A surface that mixes greasy and charged side chains poses a double problem: a binder must cover the nonpolar groups without stranding polar ones away from water. The helical site on this DUF6455 family protein from Rhizobium was such a surface, and the binder was a nanobody.

Target sequence: MSILNYFIRVNEHAMLLEAMTAKLGLTAHLEELPDHRNVMKRAGQRCLACSRPHDCADWLEDNDEPEQAPRFCRNRDLFARMRDQMLADQAAQNSL

Starting nanobody: EVQLVESGGGLVQAGGSLRLSCVASGITISGDLMAWYRQPPGNERDWVATIFDDETGYADSVKGRFTVSRDNAKNTLYLQMNSLEPEDTATYYCWDAKEWIWGQGTLVTVSS

Residues are numbered sequentially along each chain, without an antibody numbering scheme. All structures and changes in binding described here were computed, and none was measured. Each candidate was made from, and compared with, the best design up to that point, called the template.

## Candidate 1: Glu99→Gly

Glu99, in the binder's CDR3 loop, formed salt bridges with the target's Arg37 and Lys41. With glycine there, the candidate came out behind in the prediction, and no reliable pose emerged. Removing the side chain probably left the basic pair without a polar partner and may have loosened the loop.

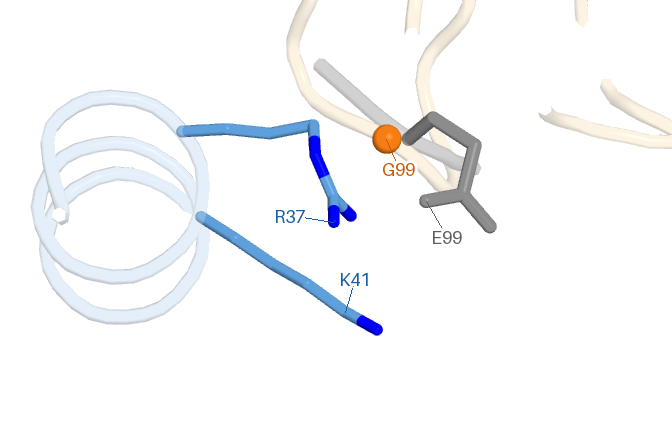
Glu99→Gly near the target's Arg37 and Lys41, with the old side chain gray, the new one orange and target residues blue. Dashes in these pictures mark polar contacts in a single prediction; the text goes by what most predictions agree on, which may be fewer bonds.

## Candidate 2: Glu99→Gln

The same salt-bridging glutamate became its neutral amide. This was predicted to be tolerated, with no gain to justify a new template. Gln99 hydrogen-bonded to the target's Arg37, while the target's Phe7 traded contact with the binder's Ala35 and Trp47 for contact with its Phe52. A polar group of the same reach apparently sufficed without a charge.

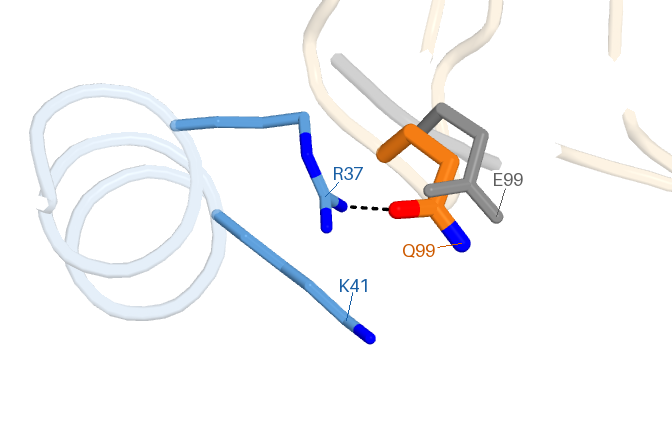
Glu99→Gln beside the target's Arg37 and Lys41.

## Candidate 3: Trp100→Arg

Trp100 of CDR3 lay against the target's Ala14, Leu17, Gly44 and Leu48. Its replacement by arginine was predicted to be damaging, and the binder's placement became uncertain. A flexible, charged chain was presumably a poor substitute for a broad ring on this nonpolar patch.

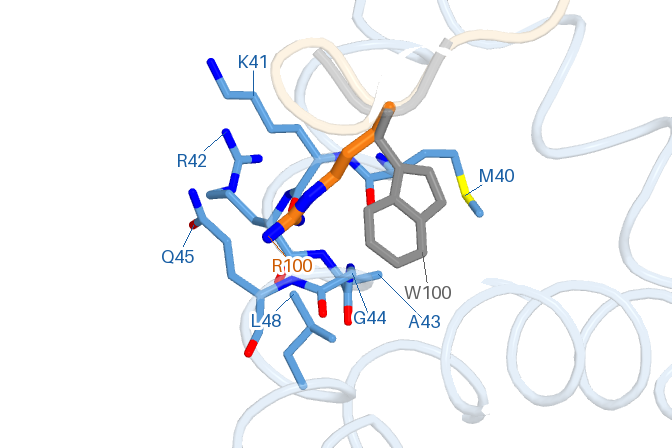
Trp100→Arg, laid onto the template's pose, with target residues including Met40, Gly44 and Leu48.

## Candidate 4: Leu33→Asp

In CDR1, Leu33 rested on the target's Phe7 and Val10. The aspartate candidate was predicted to bind worse and could not be positioned with confidence. Those hydrocarbon side chains likely offered a carboxylate nothing in return for the water it would shed.

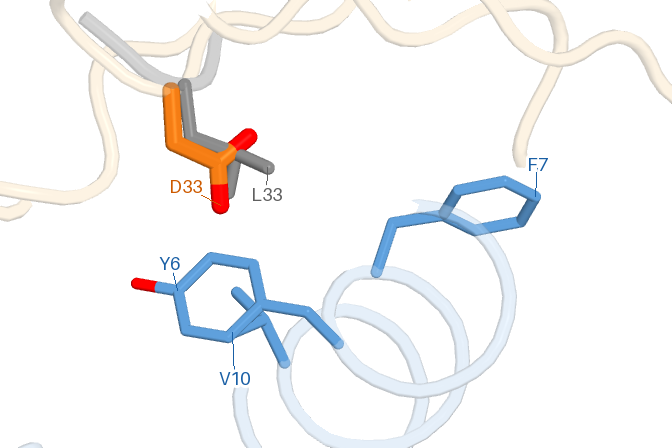
Leu33→Asp with the target's Tyr6, Phe7 and Val10.

## Candidate 5: Ile101→Val

Ile101 of CDR3 only grazed the target's Arg37. Shortening it to valine was predicted to be harmless, and the template stayed unchanged. Val101 made no persistent target contact, suggesting that the original touch had contributed little.

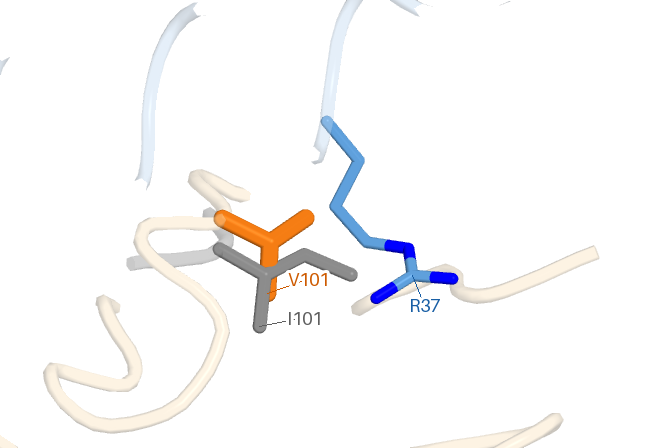
Ile101→Val near the target's Arg37.

## Candidate 6: Glu55→Val

Glu55, in CDR2, leaned on the target's Ile3. The valine candidate came out ahead in the prediction and became the template. Val55 kept that contact, plausibly suiting an isoleucine better than an acid had. The binder's Phe52 shifted from Ile3 to the target's Phe7, which lost touch with the binder's Ala35, and Trp100 gained a hydrogen bond to the target's Glu18.

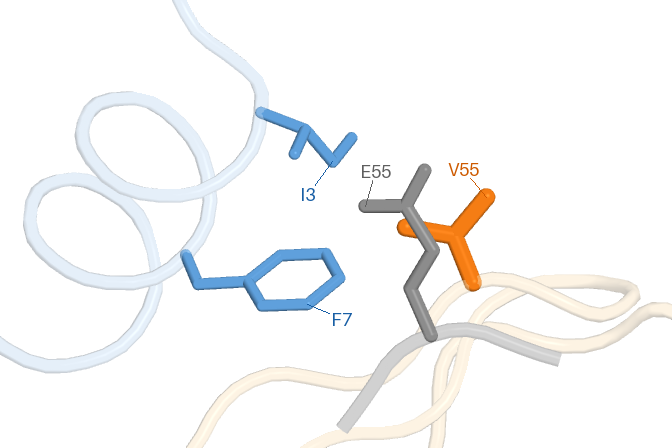
Glu55→Val with the target's Ile3 and Phe7.

## Candidate 7: Lys98→Phe

Lys98 of CDR3 made only glancing contact with the target's Lys41. Phenylalanine here was predicted to be harmful and yielded no dependable pose. So faint a contact did not explain the loss, though an exposed ring may have disturbed the loop.

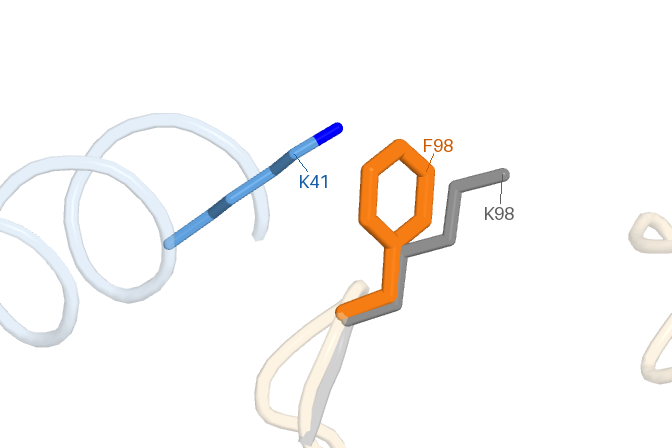
Lys98→Phe near the target's Lys41.

## Candidate 8: Glu99→Tyr

In the current template, the binder's Glu99 formed a salt bridge with the target's Lys41. With tyrosine, the candidate was predicted to bind far worse, and its pose was unresolved. Since glutamine had been tolerated earlier, lost charge was unlikely to be the whole cause. A rigid ring probably could not place its polar tip as the slimmer chains did.

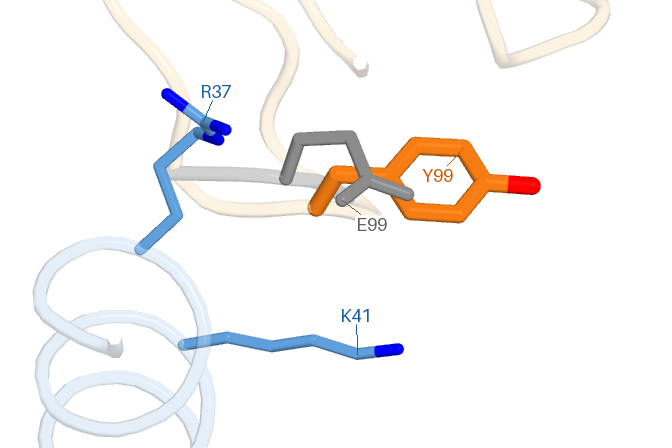
Glu99→Tyr beside the target's Arg37 and Lys41.

## Candidate 9: Phe52→Glu

Phe52 of CDR2 sat against the target's aromatic Tyr6 and Phe7. The glutamate candidate came out far ahead in the prediction and took over as template. Glu52 still touched Phe7, and the binder's Glu99 now also packed against the target's Lys41. These contacts hardly accounted for so large a gain. Perhaps the ring had been crowded, whereas glutamate could lay its methylenes on Phe7 and leave its charge in water.

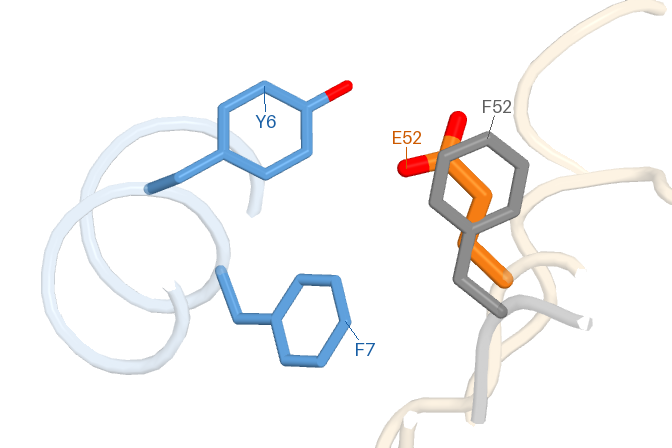
Phe52→Glu with the target's Tyr6 and Phe7.

## Candidate 10: Tyr58→His

Tyr58 of CDR2 just brushed the target's Leu4. Histidine was predicted to bind about equally well and was not adopted. It brushed Leu4 just as lightly, as might be expected at the rim of an interface.

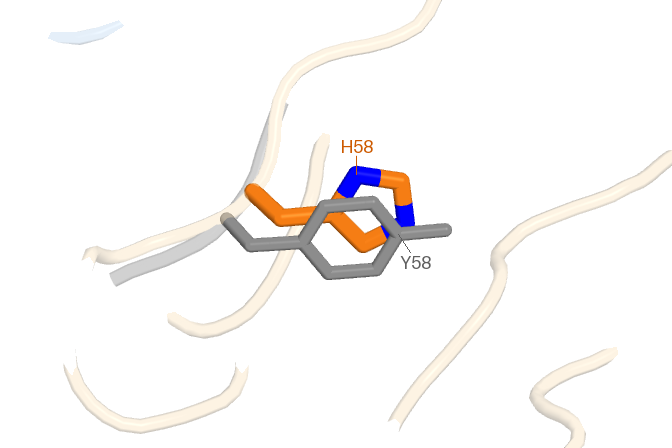
Tyr58→His, with no target residue near enough to be drawn.

## Candidate 11: Tyr58→Met

The same tyrosine, at the fringe of the target's Leu4, became methionine. The candidate came out level in the prediction, so the template stood. Met58 remained marginal, and a new contact between the binder's Trp47 and the target's Ile8 brought no evident benefit. A ring seemed unnecessary here.

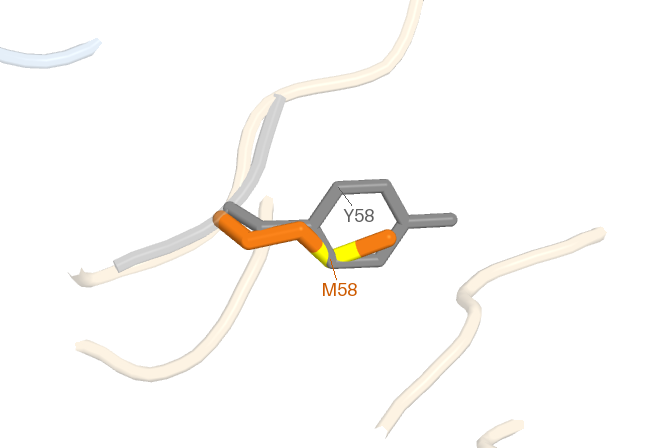
Tyr58→Met, with no target residue within drawing range.

## Candidate 12: Glu52→Gly

The binder's Glu52 lay against the target's Phe7. Stripping it to glycine was predicted to be highly damaging, and no trustworthy pose remained. The earlier gain had therefore probably involved more than removing a ring: glutamate itself seemed to supply useful packing or to support the shape of CDR2.

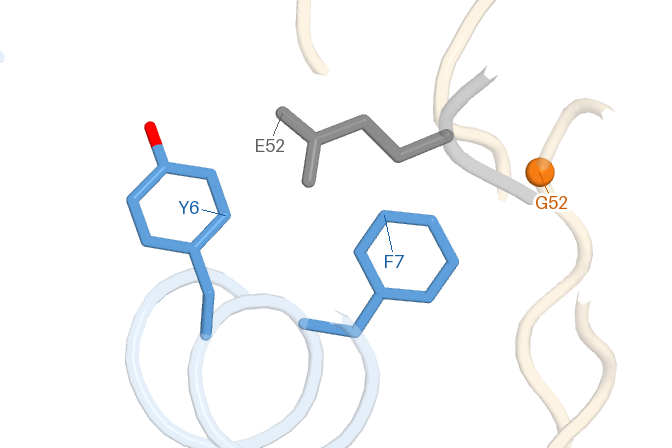
Glu52→Gly with the target's Tyr6 and Phe7.

## Candidate 13: Thr50→Met

Thr50 of CDR2 touched the target's Phe7. Methionine was predicted to be advantageous, and this candidate became the template. Met50 reached beyond Phe7 to Val10 and Asn11, its longer, pliable chain probably filling space that threonine had left open. The target's Tyr6 also gained a hydrogen bond from the binder's Glu52 while losing contact with Leu33.

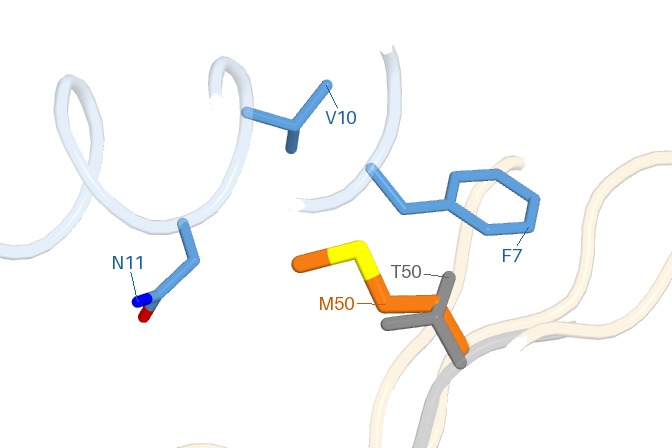
Thr50→Met with the target's Phe7, Val10 and Asn11.

## Candidate 14: Leu33→Arg

The binder's Leu33 still covered the target's Phe7 and Val10. With arginine, the candidate fell far behind in the prediction. Arg33 hydrogen-bonded to Tyr6 and packed on Tyr6 and Val10, but left Phe7. Elsewhere, the binder's Arg45 and Trp100 picked up the target's Met15 and His13, respectively. These additions apparently could not pay for putting a charge where leucine had fitted.

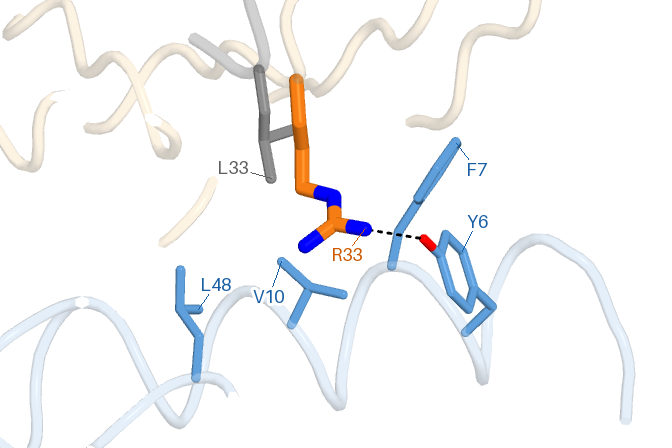
Leu33→Arg with the target's Tyr6, Phe7, Val10 and Leu48.

## Candidate 15: Gly57→Asp

Gly57 of CDR2 was scarcely in contact with the target's Phe7. Aspartate was predicted to be very harmful. Asp57 met the target's Leu4, and the neighboring contacts rearranged. The binder's Leu33, Ala35 and Glu52 gained packing on Tyr6, Phe7 and Ile3, respectively, but Met50 lost Val10 and Asn11, and Glu52 lost its hydrogen bond to Tyr6. The added side chain may have pushed the loop out of register.

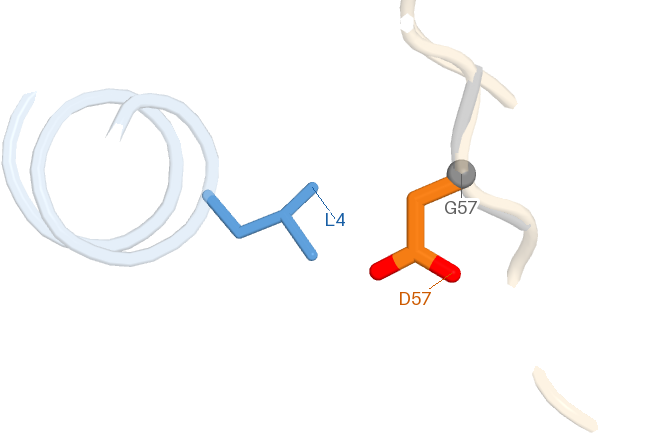
Gly57→Asp near the target's Leu4, with the old binder laid onto the new pose.

## Candidate 16: Leu33→Phe

Leucine, seated on the target's Phe7 and Val10, next gave way to a larger hydrophobic residue. The candidate was predicted to bind much worse. Phe33 kept both contacts and added Tyr6, and the binder's Trp47 reached the target's Leu4. However, Met50 lost Val10 and Glu52 lost Phe7, suggesting that the ring displaced its neighbors. Size apparently mattered here as well as hydrophobicity.

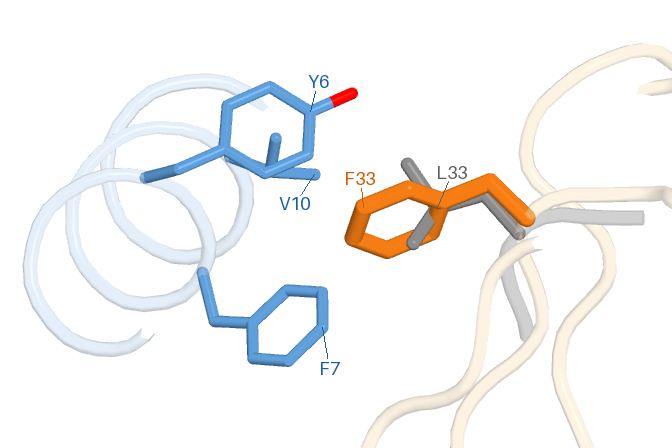
Leu33→Phe with the target's Tyr6, Phe7 and Val10.

## Candidate 17: Trp100→Gln

The binder's Trp100 now spanned the target's Ala14, Leu17, Met40, Gly44 and Leu48 and hydrogen-bonded to Glu18. Glutamine came out far behind in the prediction, without a well-defined pose. An amide can donate a hydrogen bond, but like arginine it presumably could not replace the indole's wide nonpolar face.

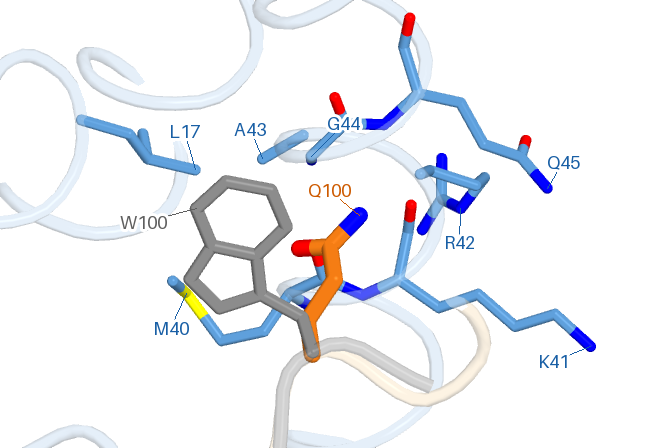
Trp100→Gln, laid onto the template's pose, with target residues including Leu17, Met40 and Gly44.

## Candidate 18: Tyr58→Phe

The binder's Tyr58, still only skimming the target's Leu4, lost its hydroxyl. The replacement was predicted to be neutral and was not kept. Phe58 had no lasting target contact, and the binder's Trp102 ceased packing on the target's Glu18 at no apparent cost. Position 58 again looked peripheral.

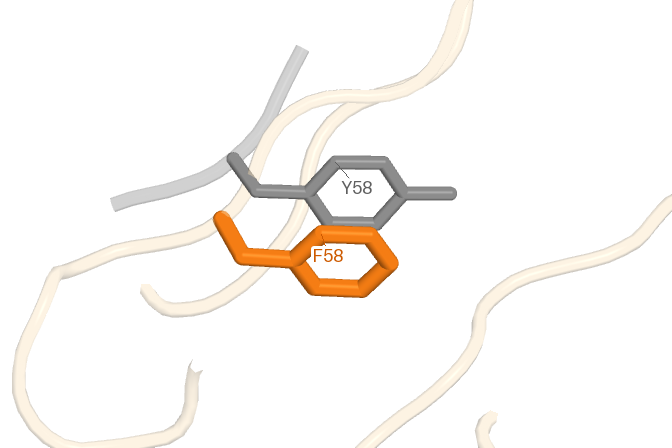
Tyr58→Phe, with no target residue close enough to appear.

## What the site asked of a binder

The best design was candidate 13, carrying Thr50→Met + Phe52→Glu + Glu55→Val. It was predicted to bind far better than the starting nanobody, with a confidently modelled interface.

Final nanobody: EVQLVESGGGLVQAGGSLRLSCVASGITISGDLMAWYRQPPGNERDWVAMIEDDVTGYADSVKGRFTVSRDNAKNTLYLQMNSLEPEDTATYYCWDAKEWIWGQGTLVTVSS

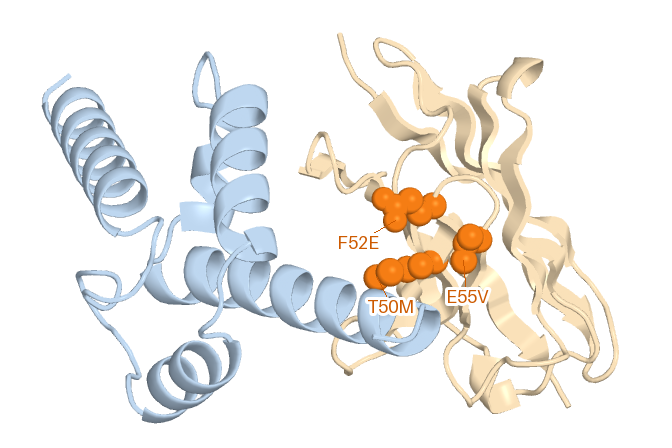
The whole final complex, with the target pale blue, the binder pale orange and the side chains that differ from the start as orange spheres.

The predictions favored closely fitted cover for the target's Ile3, Phe7 and Val10: leucine at binder position 33, a long, flexible methionine at 50 and a small hydrophobic valine at 55. Beside these they preferred glutamate at 52, which in the final model packed on Tyr6 and Phe7 and hydrogen-bonded to Tyr6. In CDR3 they favored tryptophan at 100, on the patch from Ala14 to Leu48, and a slender polar chain, glutamate or glutamine, at 99 facing Arg37 and Lys41.

The binder's Val2, Tyr37, Trp47, Trp95 and Trp102 completed the modelled interface, with Tyr37 and Trp102 hydrogen-bonding to the target's Asn11 and Glu18, but none was varied. Positions 58 and 101 accepted the replacements tried.

The predictions disfavored charge or aromatic bulk at 33, glycine at 52 or 99, aspartate in place of Gly57, the rings tried at 98 and 99, and polar substitutes for Trp100. Extra contacts were a poor guide when they came at the expense of the packing around Phe7 and Val10.